Q: The target is the S1-like domain of translation initiation factor 1A from Desulfurococcus amylolyticus: GEIPLPNPDEGTIICGVVRHLGGDYLIAKCLDGVDRKIRIPGKLRRKVWITEGDIILVGLWDFSSEKGEVVYKYG

The starting binder is a nanobody, numbered sequentially along its chain: QLQLVESGGGLVQPGGSLRLSCEASGFIFSIIGSYWYRQAPGKQRELVAFITKGGTTVYADSVKGRFTISRDNAKNTVYLQMNSLRPEDTAIYYCAKFVFGNGQMYVYWGKGTPVTVSS

The predicted pose of the binder on its target:
Amino acid sequence: GEIPLPNPDEGTIICGVVRHLGGDYLIAKCLDGVDRKIRIPGKLRRKVWITEGDIILVGLWDFSSEKGEVVYKYG
Amino acid sequence: QLQLVESGGGLVQPGGSLRLSCEASGFIFSIIGSYWYRQAPGKQRELVAFITKGGTTVYADSVKGRFTISRDNAKNTVYLQMNSLRPEDTAIYYCAKFVFGNGQMYVYWGKGTPVTVSS
Repeated sequence: GEIPLPNPDEGTIICGVVRHLGGDYLIAKCLDGVDRKIRIPGKLRRKVWITEGDIILVGLWDFSSEKGEVVYKYG
Repeated sequence: QLQLVESGGGLVQPGGSLRLSCEASGFIFSIIGSYWYRQAPGKQRELVAFITKGGTTVYADSVKGRFTISRDNAKNTVYLQMNSLRPEDTAIYYCAKFVFGNGQMYVYWGKGTPVTVSS
């Protein structure tokens, strides 16, 4: 499929993975400079490996500045 | 610690070309992604293109086929070749980079270089 791009109107932003927190969560620093706790959806967790230093697209929760979930892994 | 300096902007006629440069200095960690964003007056900053550490390139639909991102790792420089420029490409162009080291991720932004496409 098509590679998704960040869209502020849709609440998506590019982030770099800092580390795993264990389970379904990681810490990422996003292009706005903010560190966030990010959930890895179960569907993605079974299909892709996400490690520190990876670049990901994050969907933010209802404009919550500190939480979101992984949408896509760019690499 | 790291400083990003954009250059190469200016005034150009529609259909013309410009090459933007983003030189990084003072860094001591791995650059894992480099990005060009732009912001026109009264609008939100939008992604133009990026290149990953592995060399994968991604472009916004509005610039695909006209703009090319590239890099020279020996010079710590990322380029944006802009061809077939249009008035809607008028904006301040910003370089951004992710840098990872010592278990930490850093984001750096340049100050921007203005591009005006006008008759």

A: All structures and outcomes here are computed, so each verdict comes from a modelled interface and not from an experiment.

Q: Would changing V to L at position 107 make the binder a stronger or a weaker candidate?

A: Weaker, the prediction suggests. In the binder's CDR3 loop, V107 rests against target K29 and L31, while leucine keeps only L31. Binder W109 also loses its hydrogen bond to the target backbone at L31, and binder F98 loses target I14 and G16. The longer side chain may shift its neighbours. The starting design stays.

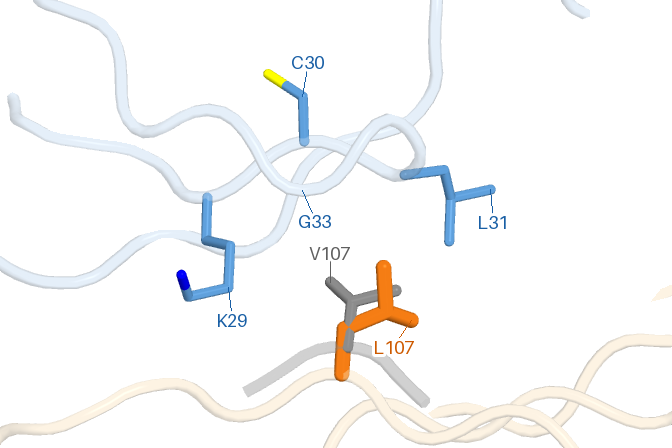
V to L at position 107, with the old side chain gray, the new one orange, and target K29, C30 and L31 blue. Dashes in these pictures mark polar contacts in a single prediction; the text counts only contacts that most of the models share.

Q: What do F to L at position 98, G to R at position 103 and M to F at position 105 together do to affinity?

A: They lower predicted affinity sharply and are dropped. Binder F98 lies across target I14, C15, G16, C30, L31 and I55, binder M105 meets target G16, K29 and G53, and binder G103 grazes target V18. The variant cannot be placed reliably on the target, so contacts cannot show which CDR3 change is responsible.

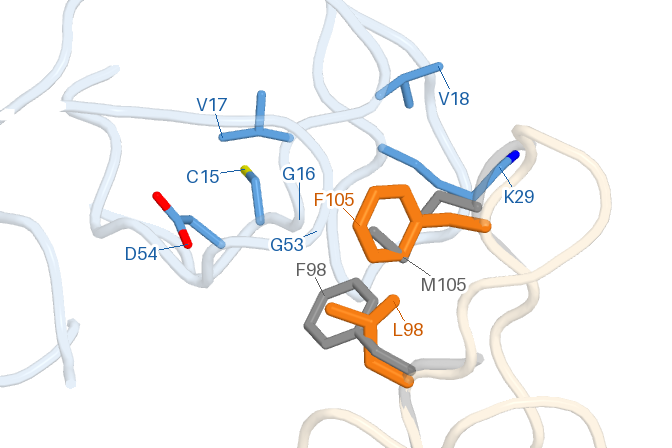
M to F at position 105 and F to L at position 98, with target G16, K29 and G53.

Q: Does F to W at position 98 help, hurt or make no difference?

A: It is predicted to hurt, so phenylalanine stays. Tryptophan reaches the same target residues, but binder Y35 loses target I14, and binder V107 loses target K29 and L31. The larger ring seems to fit at its neighbours' expense.

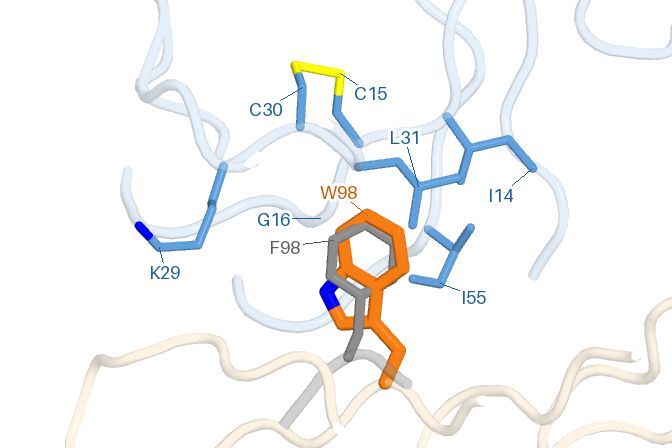
F to W at position 98, with target I14, L31 and I55.

Q: With I to T at position 32, G to A at position 33 and V to L at position 107, can the variant out-bind the starting design?

A: Yes, it is predicted to, and it becomes the best design so far. In CDR1, T32 keeps target G53 but gives up I55, which binder A33 now meets with its added methyl group. Binder L107 again holds only target L31. Since that leucine hurts alone, the gain probably involves the CDR1 changes, though their contributions are not separated.

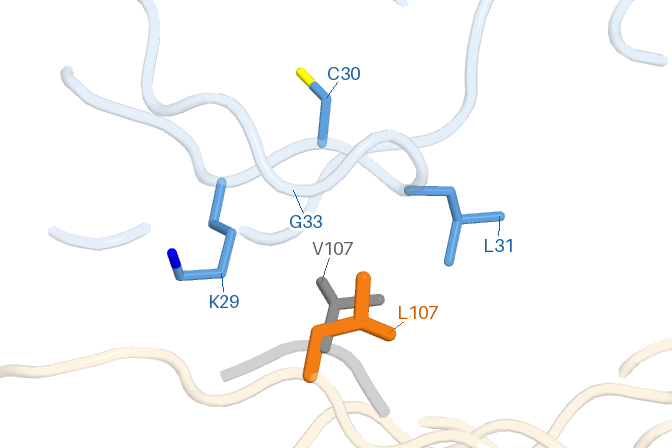
V to L at position 107, with target K29, C30 and L31.

Q: How do F to L at position 98, Q to M at position 104 and L to Y at position 107 alter the interaction?

A: The modelled interaction is greatly diminished, and none is kept. Binder F98 covers target C15, K29, C30, L31 and I55, whereas leucine reaches only L31. Binder Y107 merely brushes target L31, and position 104 stays at the edge of target V18. CDR3 packing thins, but no single change can be blamed.

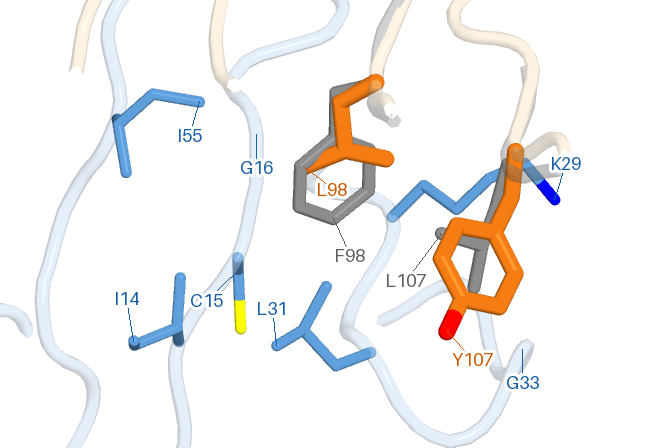
F to L at position 98 and L to Y at position 107, with target K29, L31 and I55.

Q: After T to V at position 32, how well does the nanobody bind?

A: Slightly better than before, by prediction, so valine is carried forward. Both side chains sit against target G53, and the contacts do not explain the gain. Swapping a hydroxyl for a methyl may suit a spot near the nonpolar target I55.

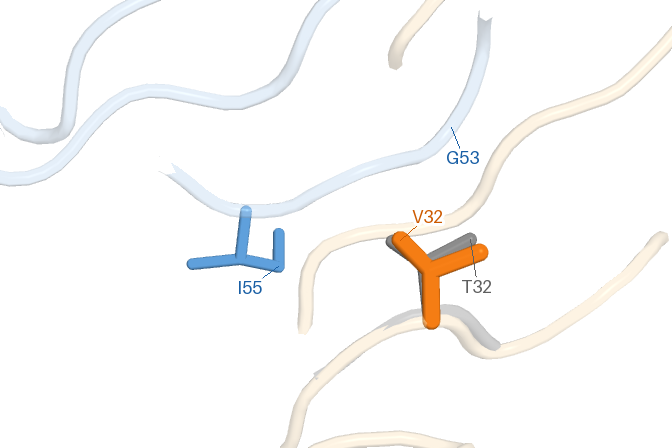
T to V at position 32, with target G53 and I55.

Q: On this background, would F to W at position 98 give a stronger or a weaker candidate?

A: A weaker one is expected, and F98 remains. Tryptophan trades target C15 for G16, while binder Y35 loses target L31 and binder V58 loses target L5. Binder D61 also comes near target E2, pairing two negative charges. Again, the extra bulk appears to disturb contacts elsewhere.

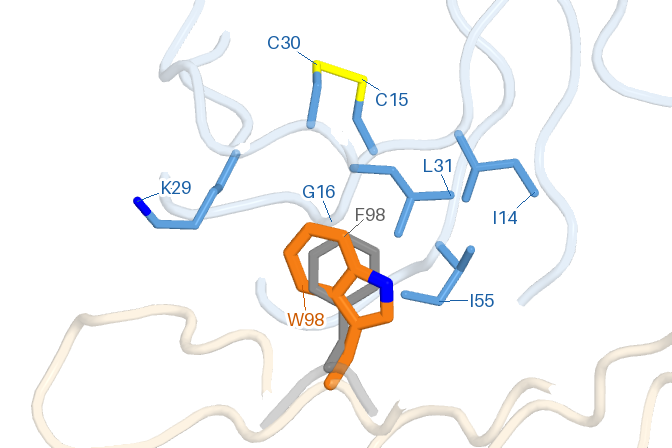
F to W at position 98, with target C15, G16 and L31.

Q: What does V to G at position 58 do to affinity?

A: Nothing meaningful; predicted affinity holds steady, and valine stays. This CDR2 valine leans on target L5 and Y74, while glycine only skims I3 and L5. Binder F50 and T56 pick up packing on target L5 and Y74 respectively, which may compensate.

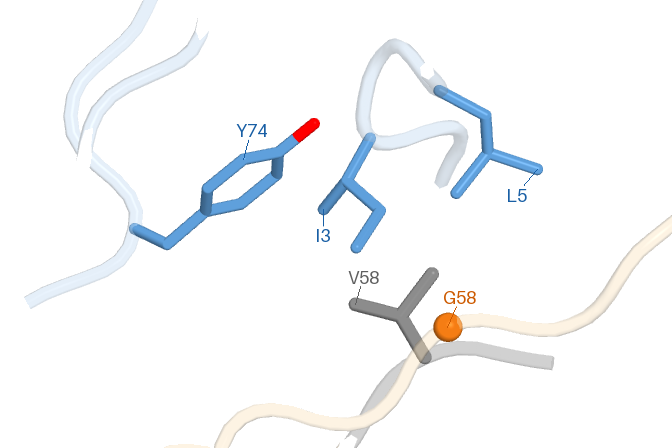
V to G at position 58, with target I3, L5 and Y74.

Q: How does F to L at position 98 rate alone: helpful, harmful or neutral?

A: Neutral in the prediction, and it is not adopted. Leucine retains only target L31, and binder F100 and M105 both lose target G53, although binder T56 gains packing on target Y74. The contacts do not explain why this costs so little. It does suggest that leucine alone cannot account for the earlier large losses.

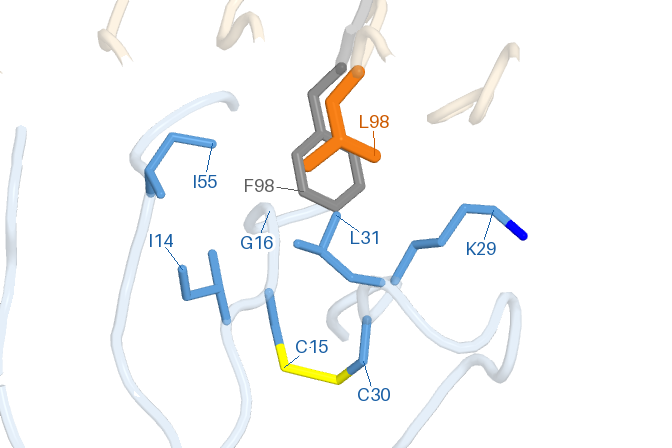
F to L at position 98, with target C15, K29, L31 and I55.

Q: With A to I at position 33, can the variant out-bind the best design so far?

A: No, it is predicted to fall far short, so alanine stays. Both residues touch target I55, but CDR2 contacts rearrange. Binder T52 leaves target I55, and binder T56 and V58 lose their hold on target Y74. New hydrogen bonds to the backbone of target G75 do not rescue it. The branched side chain is probably too large for this space.

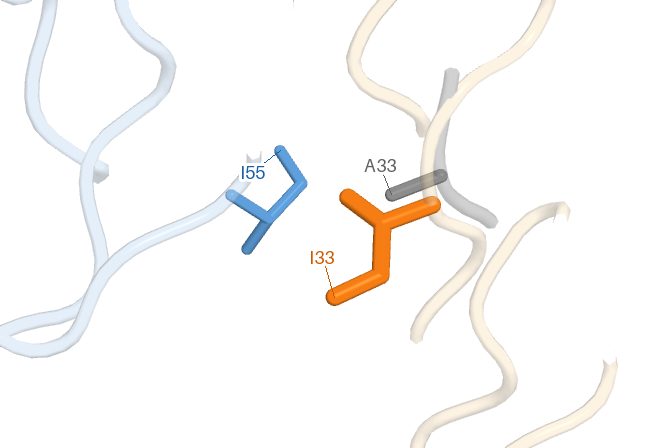
A to I at position 33, with target I55.

Q: How does T to E at position 52 alter the interaction?

A: It leaves the computed strength essentially unaltered, and threonine is retained. In CDR2, T52 lies against target I55 and Y74, while glutamate makes only glancing contact with I55 and G75. Binder T56 also loses its hydrogen bond to target Y74. These contacts seem dispensable here.

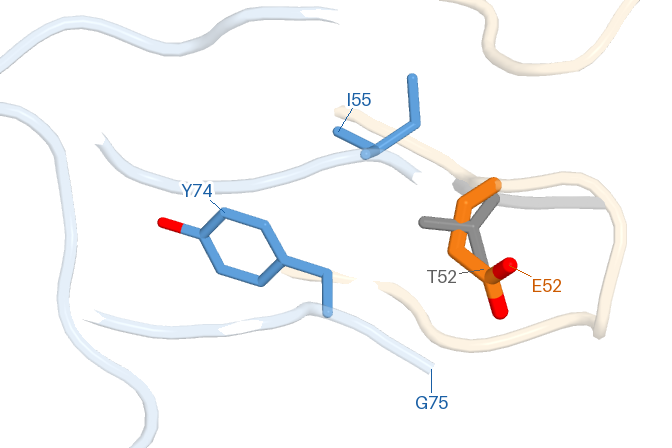
T to E at position 52, with target I55, Y74 and G75.

Q: After F to Y at position 98, how well does the nanobody bind?

A: It is expected to bind about as well as before, so F98 stays. Tyrosine keeps similar packing and adds hydrogen bonds to the target backbone at I14, K29 and L31. Burying a hydroxyl costs its bonds to water, and the new ones may only repay that cost.

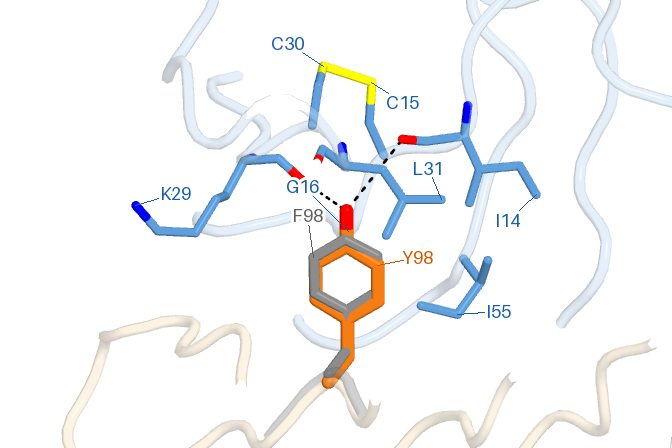
F to Y at position 98, with target I14, K29 and L31.

Q: Would F to S at position 29, A to G at position 33 and L to T at position 107 make a stronger or a weaker candidate?

A: Neither; it is modelled as equivalent and is not taken up. Binder position 29 has no stable contact either way, binder G33 gives up target I55, and binder T107 leaves target L31 to graze K29. Meanwhile binder R45, L47 and F50 gain contacts with target L31, possibly offsetting the losses.

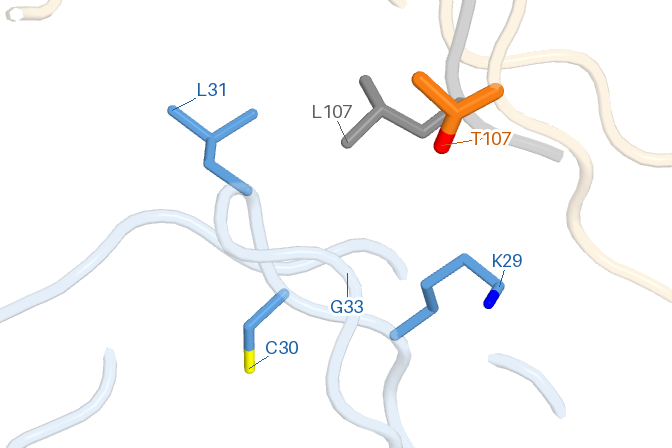
L to T at position 107, with target K29 and L31.

Q: What do V to I at position 32, F to L at position 98 and M to L at position 105 do to affinity?

A: They lower it greatly in the prediction and are discarded. Binder I32 adds target I55, but binder L98 keeps only target L31. Binder L105 exchanges target G53 for V17 and V18, and binder F100 loses target V18 and G53. Since L98 alone is neutral on this background, the loss presumably comes from the other changes or from the combination.

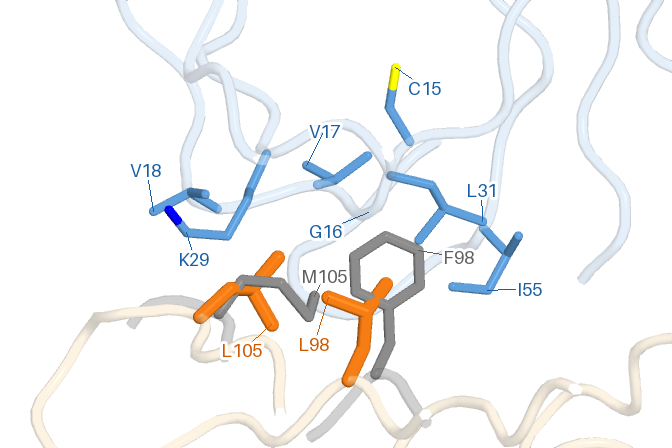
F to L at position 98 and M to L at position 105, with target V17, V18, K29 and L31.

Q: Does V to Y at position 58 help, hurt or make no difference?

A: It helps predicted binding and joins the best design so far. Tyrosine keeps target Y74, reaches I3 in place of L5, and hydrogen-bonds to the backbone of G75. Binder T52 also bonds to target G75 while leaving I55, and binder T56 loses its bond to target Y74. A long ring with a polar tip plausibly suits these target loops, which offer both nonpolar side chains and accessible backbone.

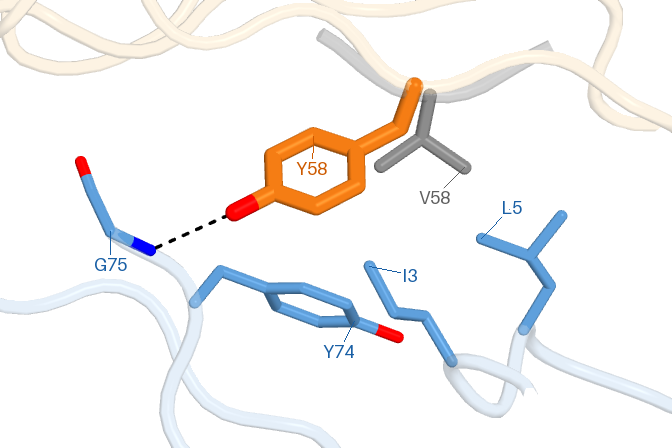
V to Y at position 58, with target I3, L5, Y74 and G75.

Q: With S to T at position 34, M to F at position 105 and L to D at position 107, can the variant out-bind the best design so far?

A: No, its predicted binding falls far short, and the changes are dropped. Binder position 34 makes no lasting contact, and binder F105 actually spreads further, onto target V17, V18 and I55. However, binder D107 and Y37 lose target L31, binder Y35 loses target I14, and binder A33 loses target I55. A charge near the nonpolar target L31 or crowding by the new ring could be responsible, but neither is isolated.

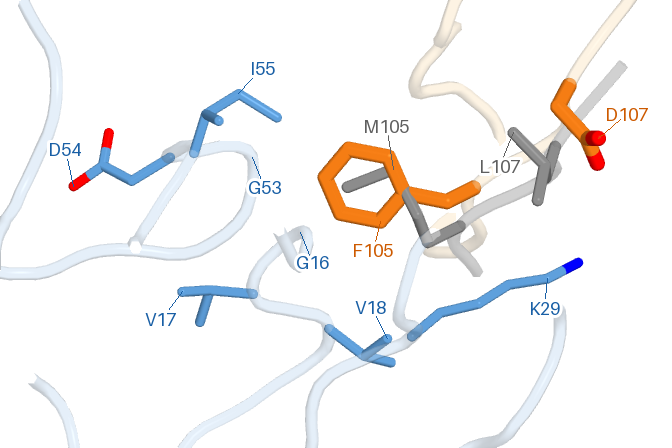
M to F at position 105 and L to D at position 107, with target V17, V18, K29 and I55.

Q: How does G to T at position 54 alter the interaction?

A: Its predicted strength is about the same, so glycine stays. In CDR2, G54 hardly reaches target G75, whereas threonine hydrogen-bonds to its backbone. A bond at the end of the target chain may be too exposed to water to add much.

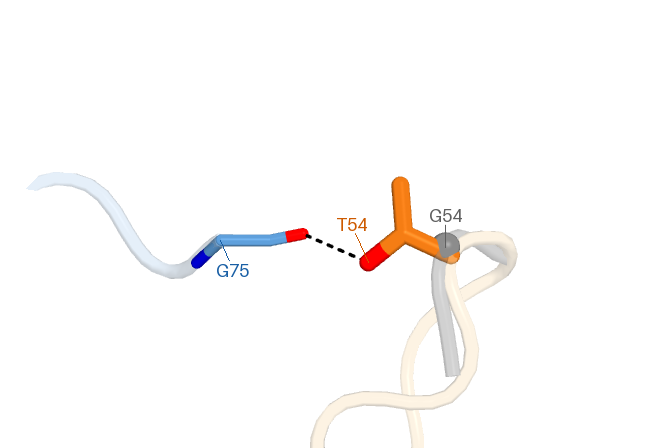
G to T at position 54, with target G75.

Q: Which design is best overall?

A: The one from the step that introduces Y58. Relative to the start, it carries I to V at position 32, G to A at position 33, V to Y at position 58 and V to L at position 107. It is predicted to bind far better, with a confidently modelled interface: QLQLVESGGGLVQPGGSLRLSCEASGFIFSIVASYWYRQAPGKQRELVAFITKGGTTYYADSVKGRFTISRDNAKNTVYLQMNSLRPEDTAIYYCAKFVFGNGQMYLYWGKGTPVTVSS

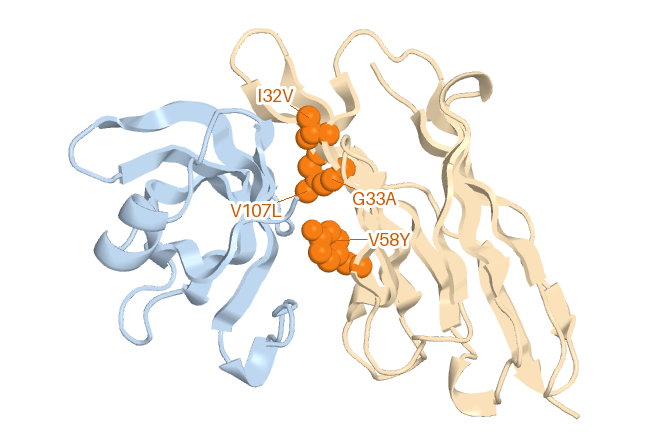
The whole final complex, with the target pale blue, the binder pale orange and side chains that differ from the start as orange spheres.

Q: What does this target want from a binder?

A: The predictions favor a largely nonpolar surface covering target I14, L31 and I55. Binder Y35, Y37, F50 and F98 supply aromatic packing there, and binder L47 meets target P6. Binder F100 and M105 extend the interface around target G53.

At binder position 98 they favor phenylalanine or tyrosine, tolerate leucine as a lone change, and disfavor tryptophan. Position 33 suits a small residue such as alanine, with isoleucine to be avoided, and valine has a slight edge over threonine at 32. At 58 they favor tyrosine, which reaches target I3, Y74 and G75, although extra hydrogen bonds from 54 or 98 bring no clear gain.

Methionine is the safer choice at 105, since every variant replacing it fares far worse, though always alongside other changes. Leucine at 107 is carried along without a demonstrated benefit of its own, and tyrosine or aspartate there appears only in combinations that fare far worse. Overall, the predictions favor keeping target L31 covered and avoiding bulk that displaces neighbouring contacts.